Shaping a minibinder against a PRD domain-containing protein

Target, a PRD domain-containing protein from Thermoactinomycetaceae (possibly one domain of it): MLPEEVKKRLDLLLDSRQIQPDIYDKVRKNLNRLIREGSIHPDSDSIGPFTSHLAIAVERIKNGKAITETNKQVEELVTDNPDLYRQSDRLLQRCLGQTEHSATKAEIGFITLYMTLVRKNRM

Starting minibinder, 70 residues: DDEILSKLELNLMSLYIYLMKSNSGYIKEIKKFIKELQKIIDEFRINGSGDEEKAEKLIKEVEKFIKKLQ

The predicted pose of the binder on its target:
């Protein structure tokens, strides 16, 4: 059971050929798991942007094009939230599955920020 | 193209962090820039490309604004 906004975002990316069906399915399954566990809130204003970012990041990483550039603010967020960083790393690994490319610290850090946003209800 | 999207994403990430700190007198302006960045980012994501001139102008404007927050 996907939130409407998550489904709309994934459908749009798949239909525009920006992601492949295996990425659609892995992102869907992992977001559902996080919602079921209470780790993220489906009513968050950031759930849509998070969904789009995660799906595109997974596609990008699988193609060997992981973003490497970060900034001081994201680095500080990661330093202040080591457990959430590890959770974000695991989320990316689950969405990537078996691949010859791995996520960079920058990509994990971006997911860490989104995880802080989506664990809160509406702002 | 990839470079432009990366810069848009970095600017967006920085603004989210400043918004979460909730200690800025610029909250309305931060939210305005977040919406503008999200819109352009979505266009690049959906179409695989976008209006690069518009994106570069927004990147510079947001970078200047972020310096004021520091």
């Amino acid at each position: 059971m996907l939130p409407e906004e998550v489904k709309k975002r994934l459908d749009l990316l798949l239909d525009s050929r920006q992601i492949q069906p295996d990425i659609y399915d892995k992102v869907r399954k992992n977001l559902n798991r996080l919602i079921r566990e209470g780790s993220i809130h489906p009513d968050s204003d950031s759930i849509g942007p998070f969904t789009s970012h995660l799906a595109i990041a997974v596609e990008r990483i699988k193609n060997g094009k992981a973003i490497t550039e970060t900034n001081k603010q994201v680095e500080e967020l990661v330093t202040d939230n080591p457990d959430l960083y590890r959770q974000s790393d695991r989320l990316l690994q689950r969405c990537l599955g078996q691949t010859e490319h791995s996520a960079t610290k920058a990509e994990i850090g971006f997911i860490t920020l989104y995880m802080t946003l989506v664990r809160k209800n509406r702002m | 193209d990839d470079e432009i999207l990366s810069k848009l994403e970095l600017n967006l990430m920085s603004l989210y962090i400043y918004l979460m700190k909730s200690n800025s007198g610029y909250i309305k302006e931060i939210k305005k820039f977040i919406k503008e960045l999200q819109k352009i980012i979505d266009e690049f994501r959906i179409n695989g490309s976008g209006d690069e001139e518009k994106a570069e102008k927004l990147i510079k404007e947001v970078e200047k604004f972020i310096k004021k927050l520091q």

The site is largely helical. The binder's helix 1 lies across target residues V74, F110, L113, Y114 and L117, beside a more polar stretch from E69 to Q73. Its helix 2 meets target R9, L12, S52, H53 and I56. The structures and binding effects below may be plausible, but all are computed and none is measured. Each step mutates the binder from the baseline, meaning the best design so far, and is compared with that baseline.

1. Q: What does M13F, in helix 1, do? A: It is predicted to leave binding about the same. Methionine nestles against target V74, F110, L113 and Y114. Phenylalanine keeps these partners and reaches target H53, but binder I17 loses touch with target L113. The patch appears to accept a ring without rewarding it. The baseline stays.

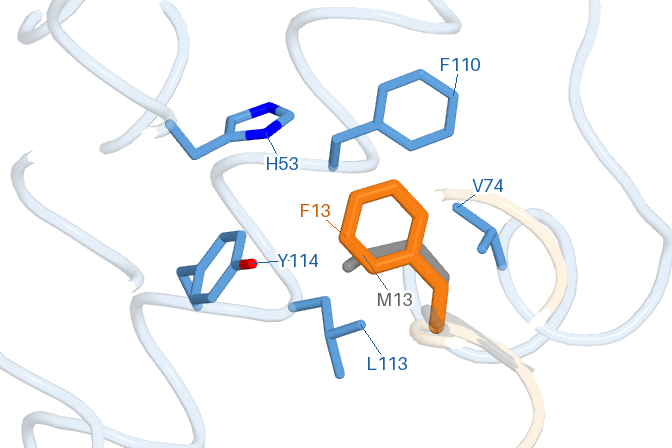
M13F with target H53, V74, F110, L113 and Y114, showing the old side chain in gray, the new one in orange and target residues in blue. The close-ups each come from a single predicted structure, whose polar contacts are dashed; the text goes by what most predictions agree on, which may be fewer bonds.

2. Q: How does I17L, in helix 1, fare? A: It is predicted to diminish binding sharply. Isoleucine rests against target Q73, V74 and L113, while the leucine variant cannot be placed reliably on the target. The two side chains are equal in size and branch differently, so shape may matter here. The mutation is dropped.

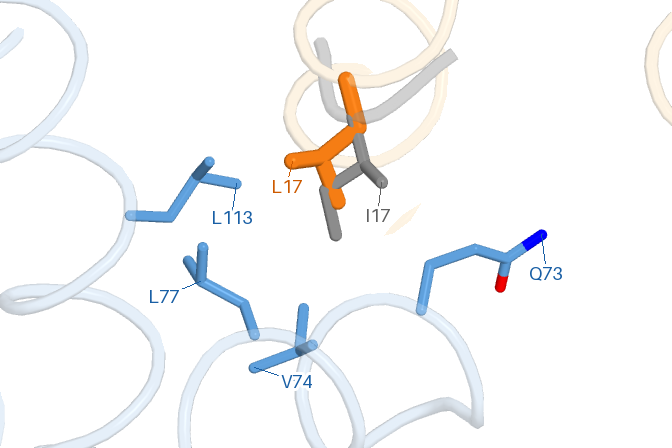
I17L with target Q73, V74, L77 and L113.

3. Q: What follows from L10I, in helix 1? A: Predicted affinity hardly moves. Leucine touches target E69, T70, N71 and F110, whereas isoleucine retains only E69. Binder M13 also loses target V74, and binder S14 its hydrogen bond to target Q73. The contacts do not explain why these losses cost so little. The baseline is unchanged.

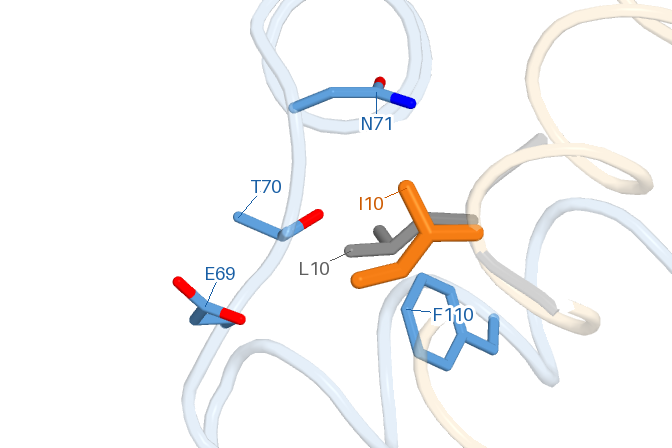
L10I with target E69, T70, N71 and F110.

4. Q: What is the effect of Q38W, in helix 2? A: The variant is predicted to bind worse. Glutamine only grazes target P49, and with tryptophan the modelled arrangement becomes uncertain. The bulky ring may be hard to accommodate at this edge, though no dependable structure shows a clash. Binder Q38 stays.

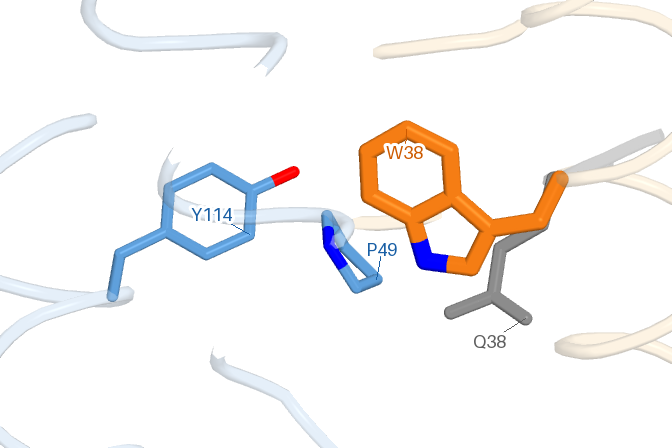
Q38W with target P49 and Y114.

5. Q: How does S14A, in helix 1, compare? A: It is expected to enhance affinity. Serine hydrogen-bonds to target N71 and Q73, while alanine simply sits against Q73. Alanine favors helices and has no hydroxyl to strip of water on binding, which may outweigh the lost bonds. S14A enters the baseline.

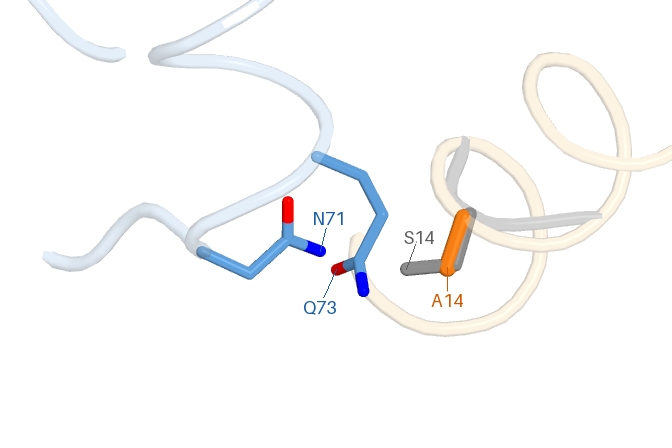
S14A with target N71 and Q73.

6. Q: What happens with E9R/L10F/L19Y/D42S? A: A large drop in affinity is predicted. In the baseline, binder E9 and D42 form salt bridges with target R60 and R9 respectively, binder L10 lies along target E69 to N71 and F110, and binder L19 has no lasting partner. The variant has no trustworthy placement. Removing both acids and bringing an arginine near target R60 could be costly, but no mutation is isolated. The set is discarded.

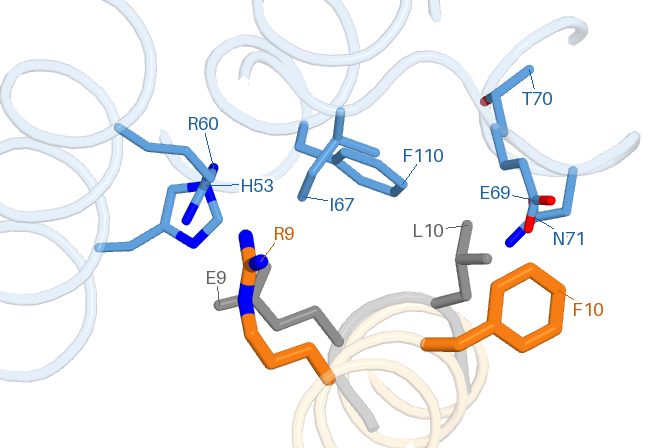
L10F and E9R with target H53, R60, I67, E69, T70, N71 and F110.

7. Q: What about E9T/L10Y/I17H/G48H? A: This design is predicted to bind far worse, and its position on the target is unresolved. Threonine cannot reproduce the salt bridge to target R60, tyrosine adds bulk beside target N71, and histidine brings polarity to target V74 and L113. Binder G48, in a loop, only brushes target Q18 beforehand. Any of these changes could contribute, and none is kept.

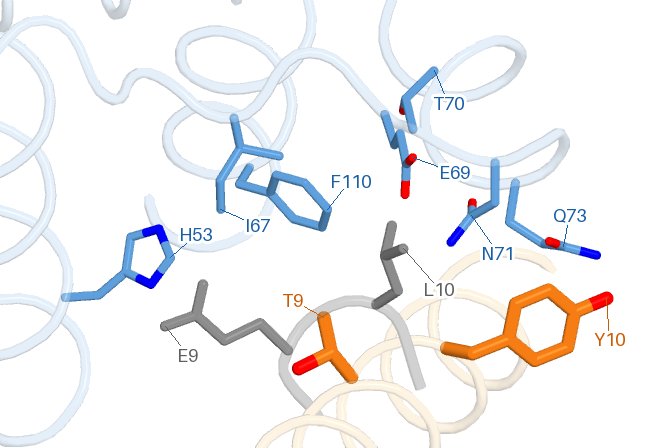
L10Y and E9T with target H53, I67, E69, T70, N71, Q73 and F110.

8. Q: What does L10F/M13I/Y18F/K21E, all in helix 1, do? A: It is expected to reduce affinity greatly, and no reliable complex emerges. Binder L10 and M13, both neighbors of target F110, change shape. Y18F removes the hydroxyl that bonds to target Q73, and K21E turns a salt bridge with target E76 into possible repulsion. Their separate effects are unknown. The baseline holds.

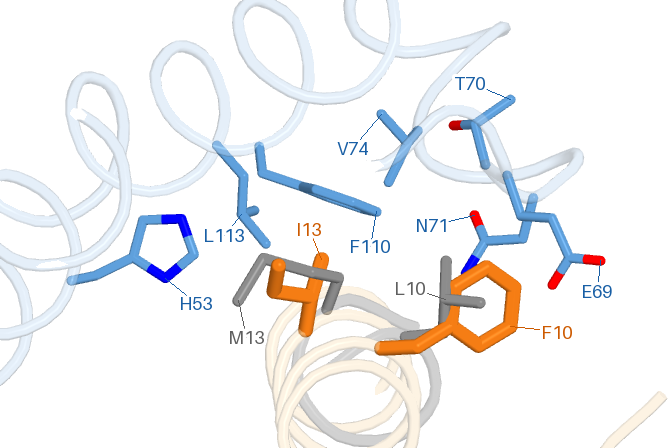
M13I and L10F with target H53, E69, T70, N71, V74, F110 and L113.

9. Q: How does S6D/Y16N/D42N/N47D fare? A: Binding is predicted to diminish steeply. Beforehand, binder S6 touches target I67, binder Y16 covers target L113 and L117, binder D42 pairs with target R9, and binder N47 skims target Q18. Afterward the docking is too uncertain to read. Losing both nonpolar cover and a charge pair is a plausible, unproven cause. The set is left behind.

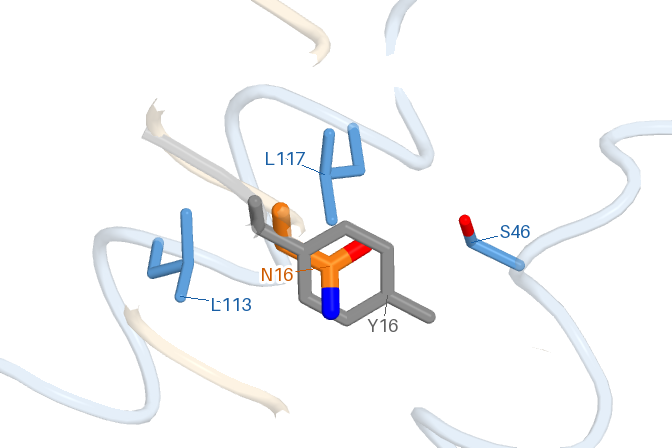
Y16N with target S46, L113 and L117.

10. Q: What comes of L10N, in helix 1? A: It is predicted to bind worse. Asparagine keeps leucine's contacts with target T70 and F110 and the backbone hydrogen bond to target N71, and adds hydrogen bonds to N71 and the backbone of target E69. However, binder A14 leaves target Q73, and binder K21 loses its salt bridge with target E76. The local gains may be offset farther along the helix. Leucine remains for the next step.

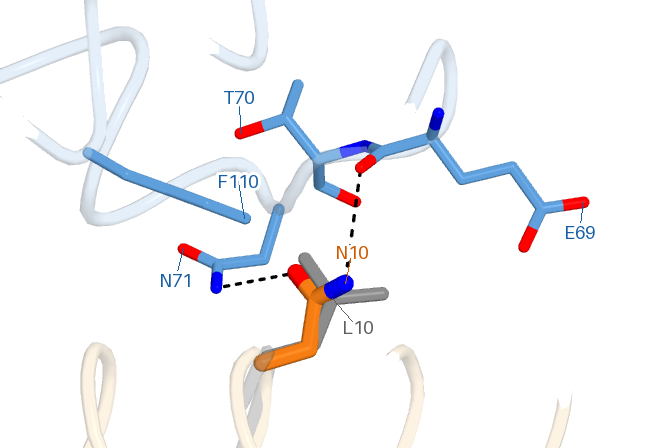
L10N with target E69, T70, N71 and F110.

11. Q: What does R45Y, in helix 2, do? A: It is predicted to boost binding greatly. Both side chains lie against target S52, H53 and I56 and hydrogen-bond to H53, so the partners alone do not explain the gain. A rigid, neutral ring may fill this spot better than a flexible cation, particularly on a face that also carries target R9. R45Y joins S14A in the baseline.

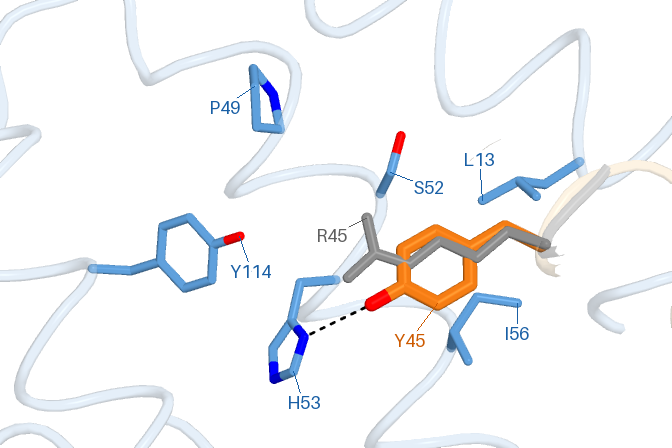
R45Y with target L13, P49, S52, H53, I56 and Y114.

12. Q: What is the result of Y18F/F33Y/K39D/I46F? A: Little change in affinity is expected. Binder F18 still touches target Q73 but gives up the hydrogen bond. Binder F46 keeps isoleucine's contacts with target L12 and L13 and the backbone hydrogen bond with target S16, and also reaches target R9. Binder positions 33 and 39 stay clear of the target. Small effects could be cancelling. The baseline stands.

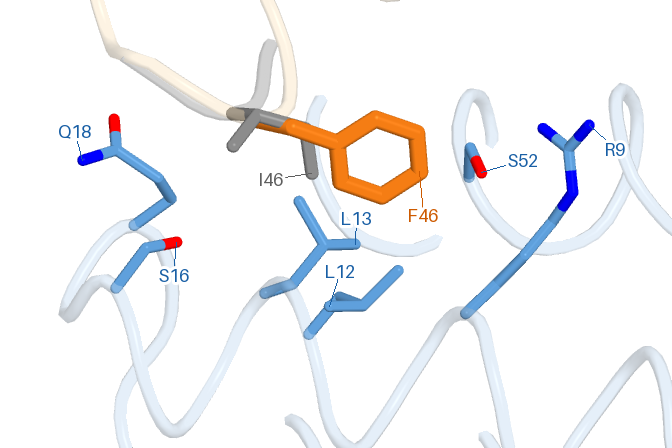
I46F with target R9, L12, L13, S16, Q18 and S52.

13. Q: How does I17L fare with S14A and R45Y in place? A: It is again predicted to bind far worse. Leucine meets the same target residues as isoleucine: Q73, V74, L77 and L113. Yet binder A14 and Y18 no longer rest against target Q73, and binder M20 loses target L113. Isoleucine's shape seems to let the surrounding helix seat properly, so it is retained.

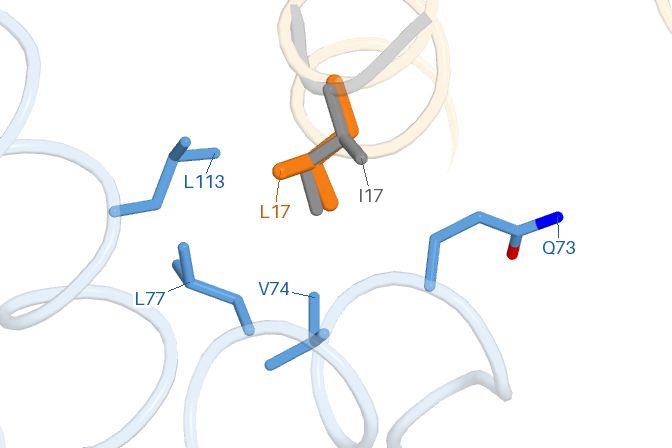
I17L with target Q73, V74, L77 and L113.

14. Q: What happens with L10N/N11V/Y16L/I46F? A: The combination is expected to enhance affinity. Binder N10 adds hydrogen bonds to target N71 and the backbone of target E69 and T70. Binder L16 takes over tyrosine's contacts with target L113 and L117, binder F46 extends to target R9, and position 11 remains without a steady partner. Elsewhere, binder D2 gains a salt bridge with target K65, binder E9 meets target H53 and binder M20 meets target T116, while binder M13 and Q38 lose target V74 and P49 respectively. L10N alone is predicted to reduce affinity in step 10, so context seems to matter, and no single mutation can take the credit. All four enter the baseline.

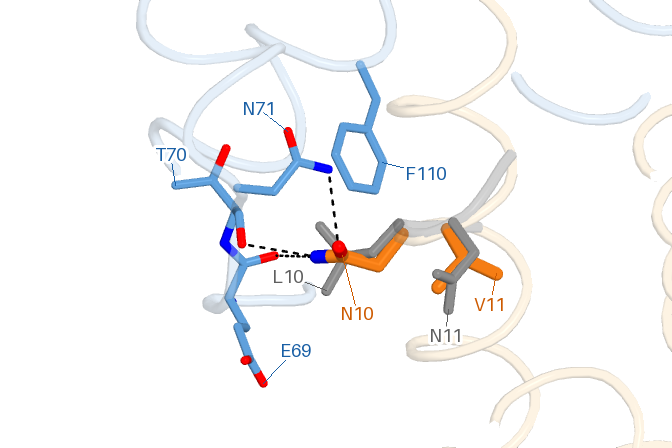
L10N and N11V with target E69, T70, N71 and F110.

15. Q: What does F46L, in helix 2, do? A: Predicted binding is essentially level. Leucine loses the ring's contact with target R9 but keeps target L12 and L13 and the backbone hydrogen bond with target S16. Covering those leucines may be all this side chain needs to do. Phenylalanine stays.

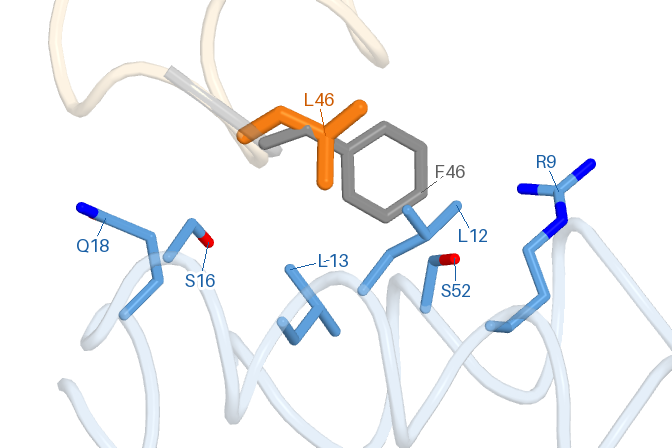
F46L with target R9, L12, L13, S16, Q18 and S52.

16. Q: How does L16I, in helix 1, compare? A: The two designs are predicted to bind about equally. Either side chain touches target L113 and L117, although with isoleucine binder M20 loses target T116. Branching appears to matter much less here than at binder position 17. The baseline keeps leucine.

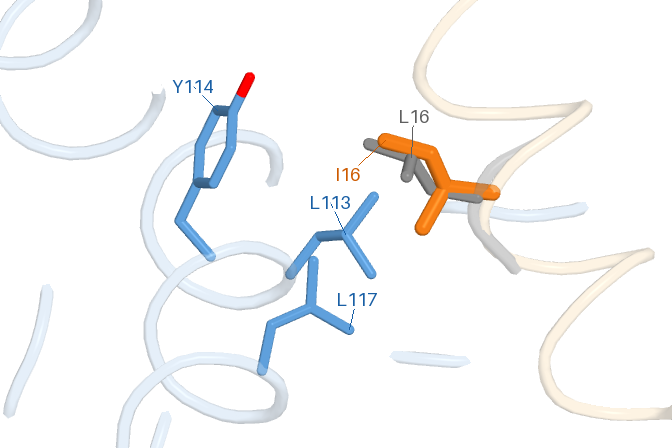
L16I with target L113, Y114 and L117.

17. Q: What follows from Q70R, at the binder's C-terminus? A: No appreciable shift in affinity is predicted. Glutamine makes only a glancing contact with target Q73, and arginine finds no consistent partner. The position is probably too peripheral for the added charge to count. The mutation is not adopted.

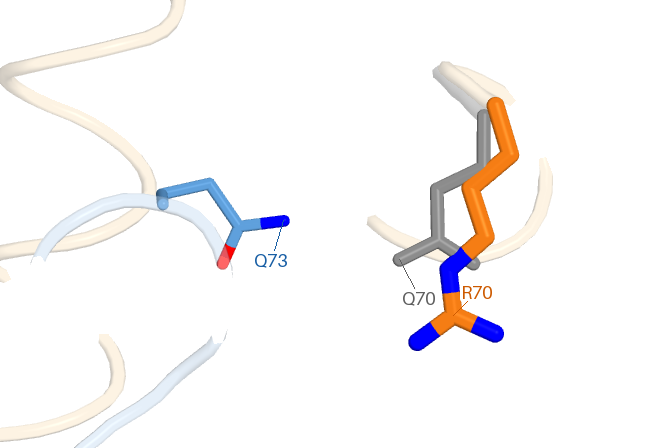
Q70R with target Q73.

18. Q: What is the effect of L16F, in helix 1? A: Affinity is expected to stay much as it is. Phenylalanine keeps leucine's contacts with target L113 and L117 and adds target Y114, while binder M20 loses target T116. This surface seems to accept nonpolar side chains of several shapes. The baseline is unaltered.

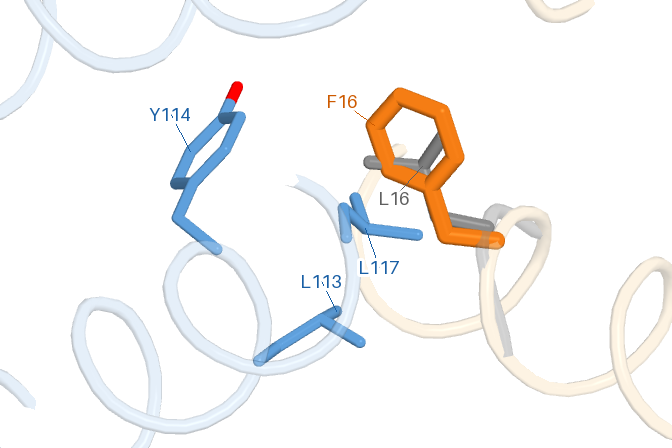
L16F with target L113, Y114 and L117.

19. Q: What does I17V/Y18F/E36Q/Y45D do? A: It is predicted to diminish binding. Binder V17 keeps target Q73 and L113 but falls short of V74 and L77, and binder F18 cannot hydrogen-bond to Q73. Binder D45 retains only target I56, losing S52 and H53. Position 36 stays off the interface. Binder E9 trades its salt bridge with target R60 for a hydrogen bond to target H53, and binder N10 and M20 lose target F110 and T116 respectively. The smaller side chains at 17 and 45 are plausible causes, but neither is isolated. The set is dropped.

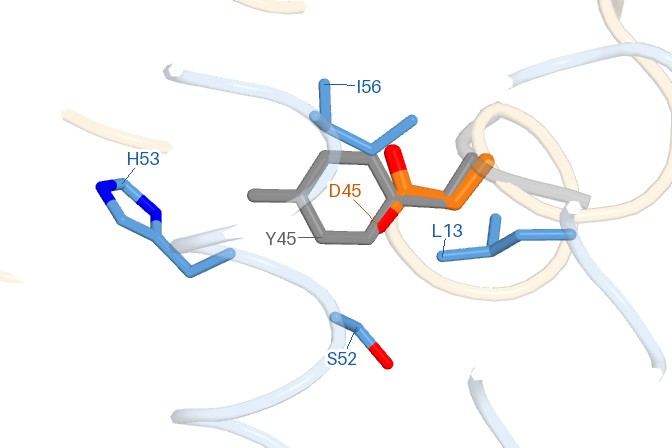
Y45D with target L13, S52, H53 and I56.

The best design overall comes from step 14 and carries L10N/N11V/S14A/Y16L/R45Y/I46F. It is predicted to bind far better than the starting design, and its modelled interface is confident.

Final design: DDEILSKLENVLMALLIYLMKSNSGYIKEIKKFIKELQKIIDEFYFNGSGDEEKAEKLIKEVEKFIKKLQ

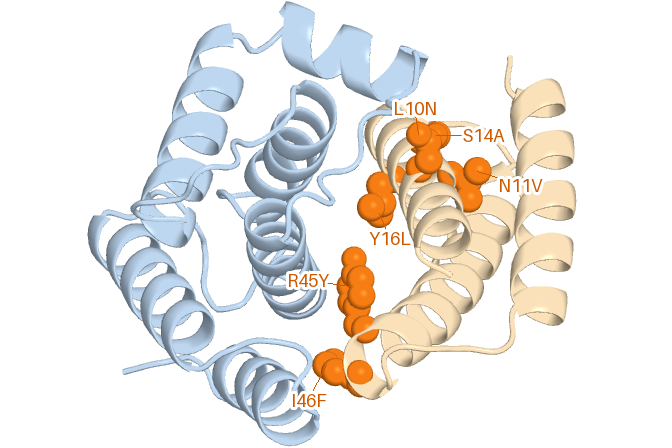
The whole final complex, with the target in pale blue, the binder in pale orange and side chains that differ from the start as orange spheres.

What does this target want from a binder? On helix 1, the predictions favor a nonpolar face over target V74, L77, F110, L113, Y114 and L117. Binder position 17 calls for isoleucine, whereas position 13 accepts methionine or phenylalanine and position 16 accepts leucine, isoleucine or phenylalanine. Alanine is preferred to serine at position 14, beside target Q73. Asparagine at position 10 can hydrogen-bond to the target's E69 to N71 loop, but is favored only together with the other step 14 mutations.

On helix 2, the predictions favor tyrosine at binder position 45, against target S52, H53 and I56, which gives the largest predicted gain from a single mutation. Position 46 suits a nonpolar residue such as phenylalanine or leucine over target L12 and L13. Around these contacts, binder D2, E9, K21 and D42 pair with target K65, R60, E76 and R9 respectively, though none of these salt bridges is tested alone.

The predictions argue against leucine at binder position 17 and tryptophan at 38. Less specifically, they disfavor combinations that remove or reverse the paired charges, or that put polar residues at 16 or 17 or aspartate at 45. They also caution against choosing a mutation for its hydrogen bonds alone, since the fit of the surrounding helix appears to matter as well.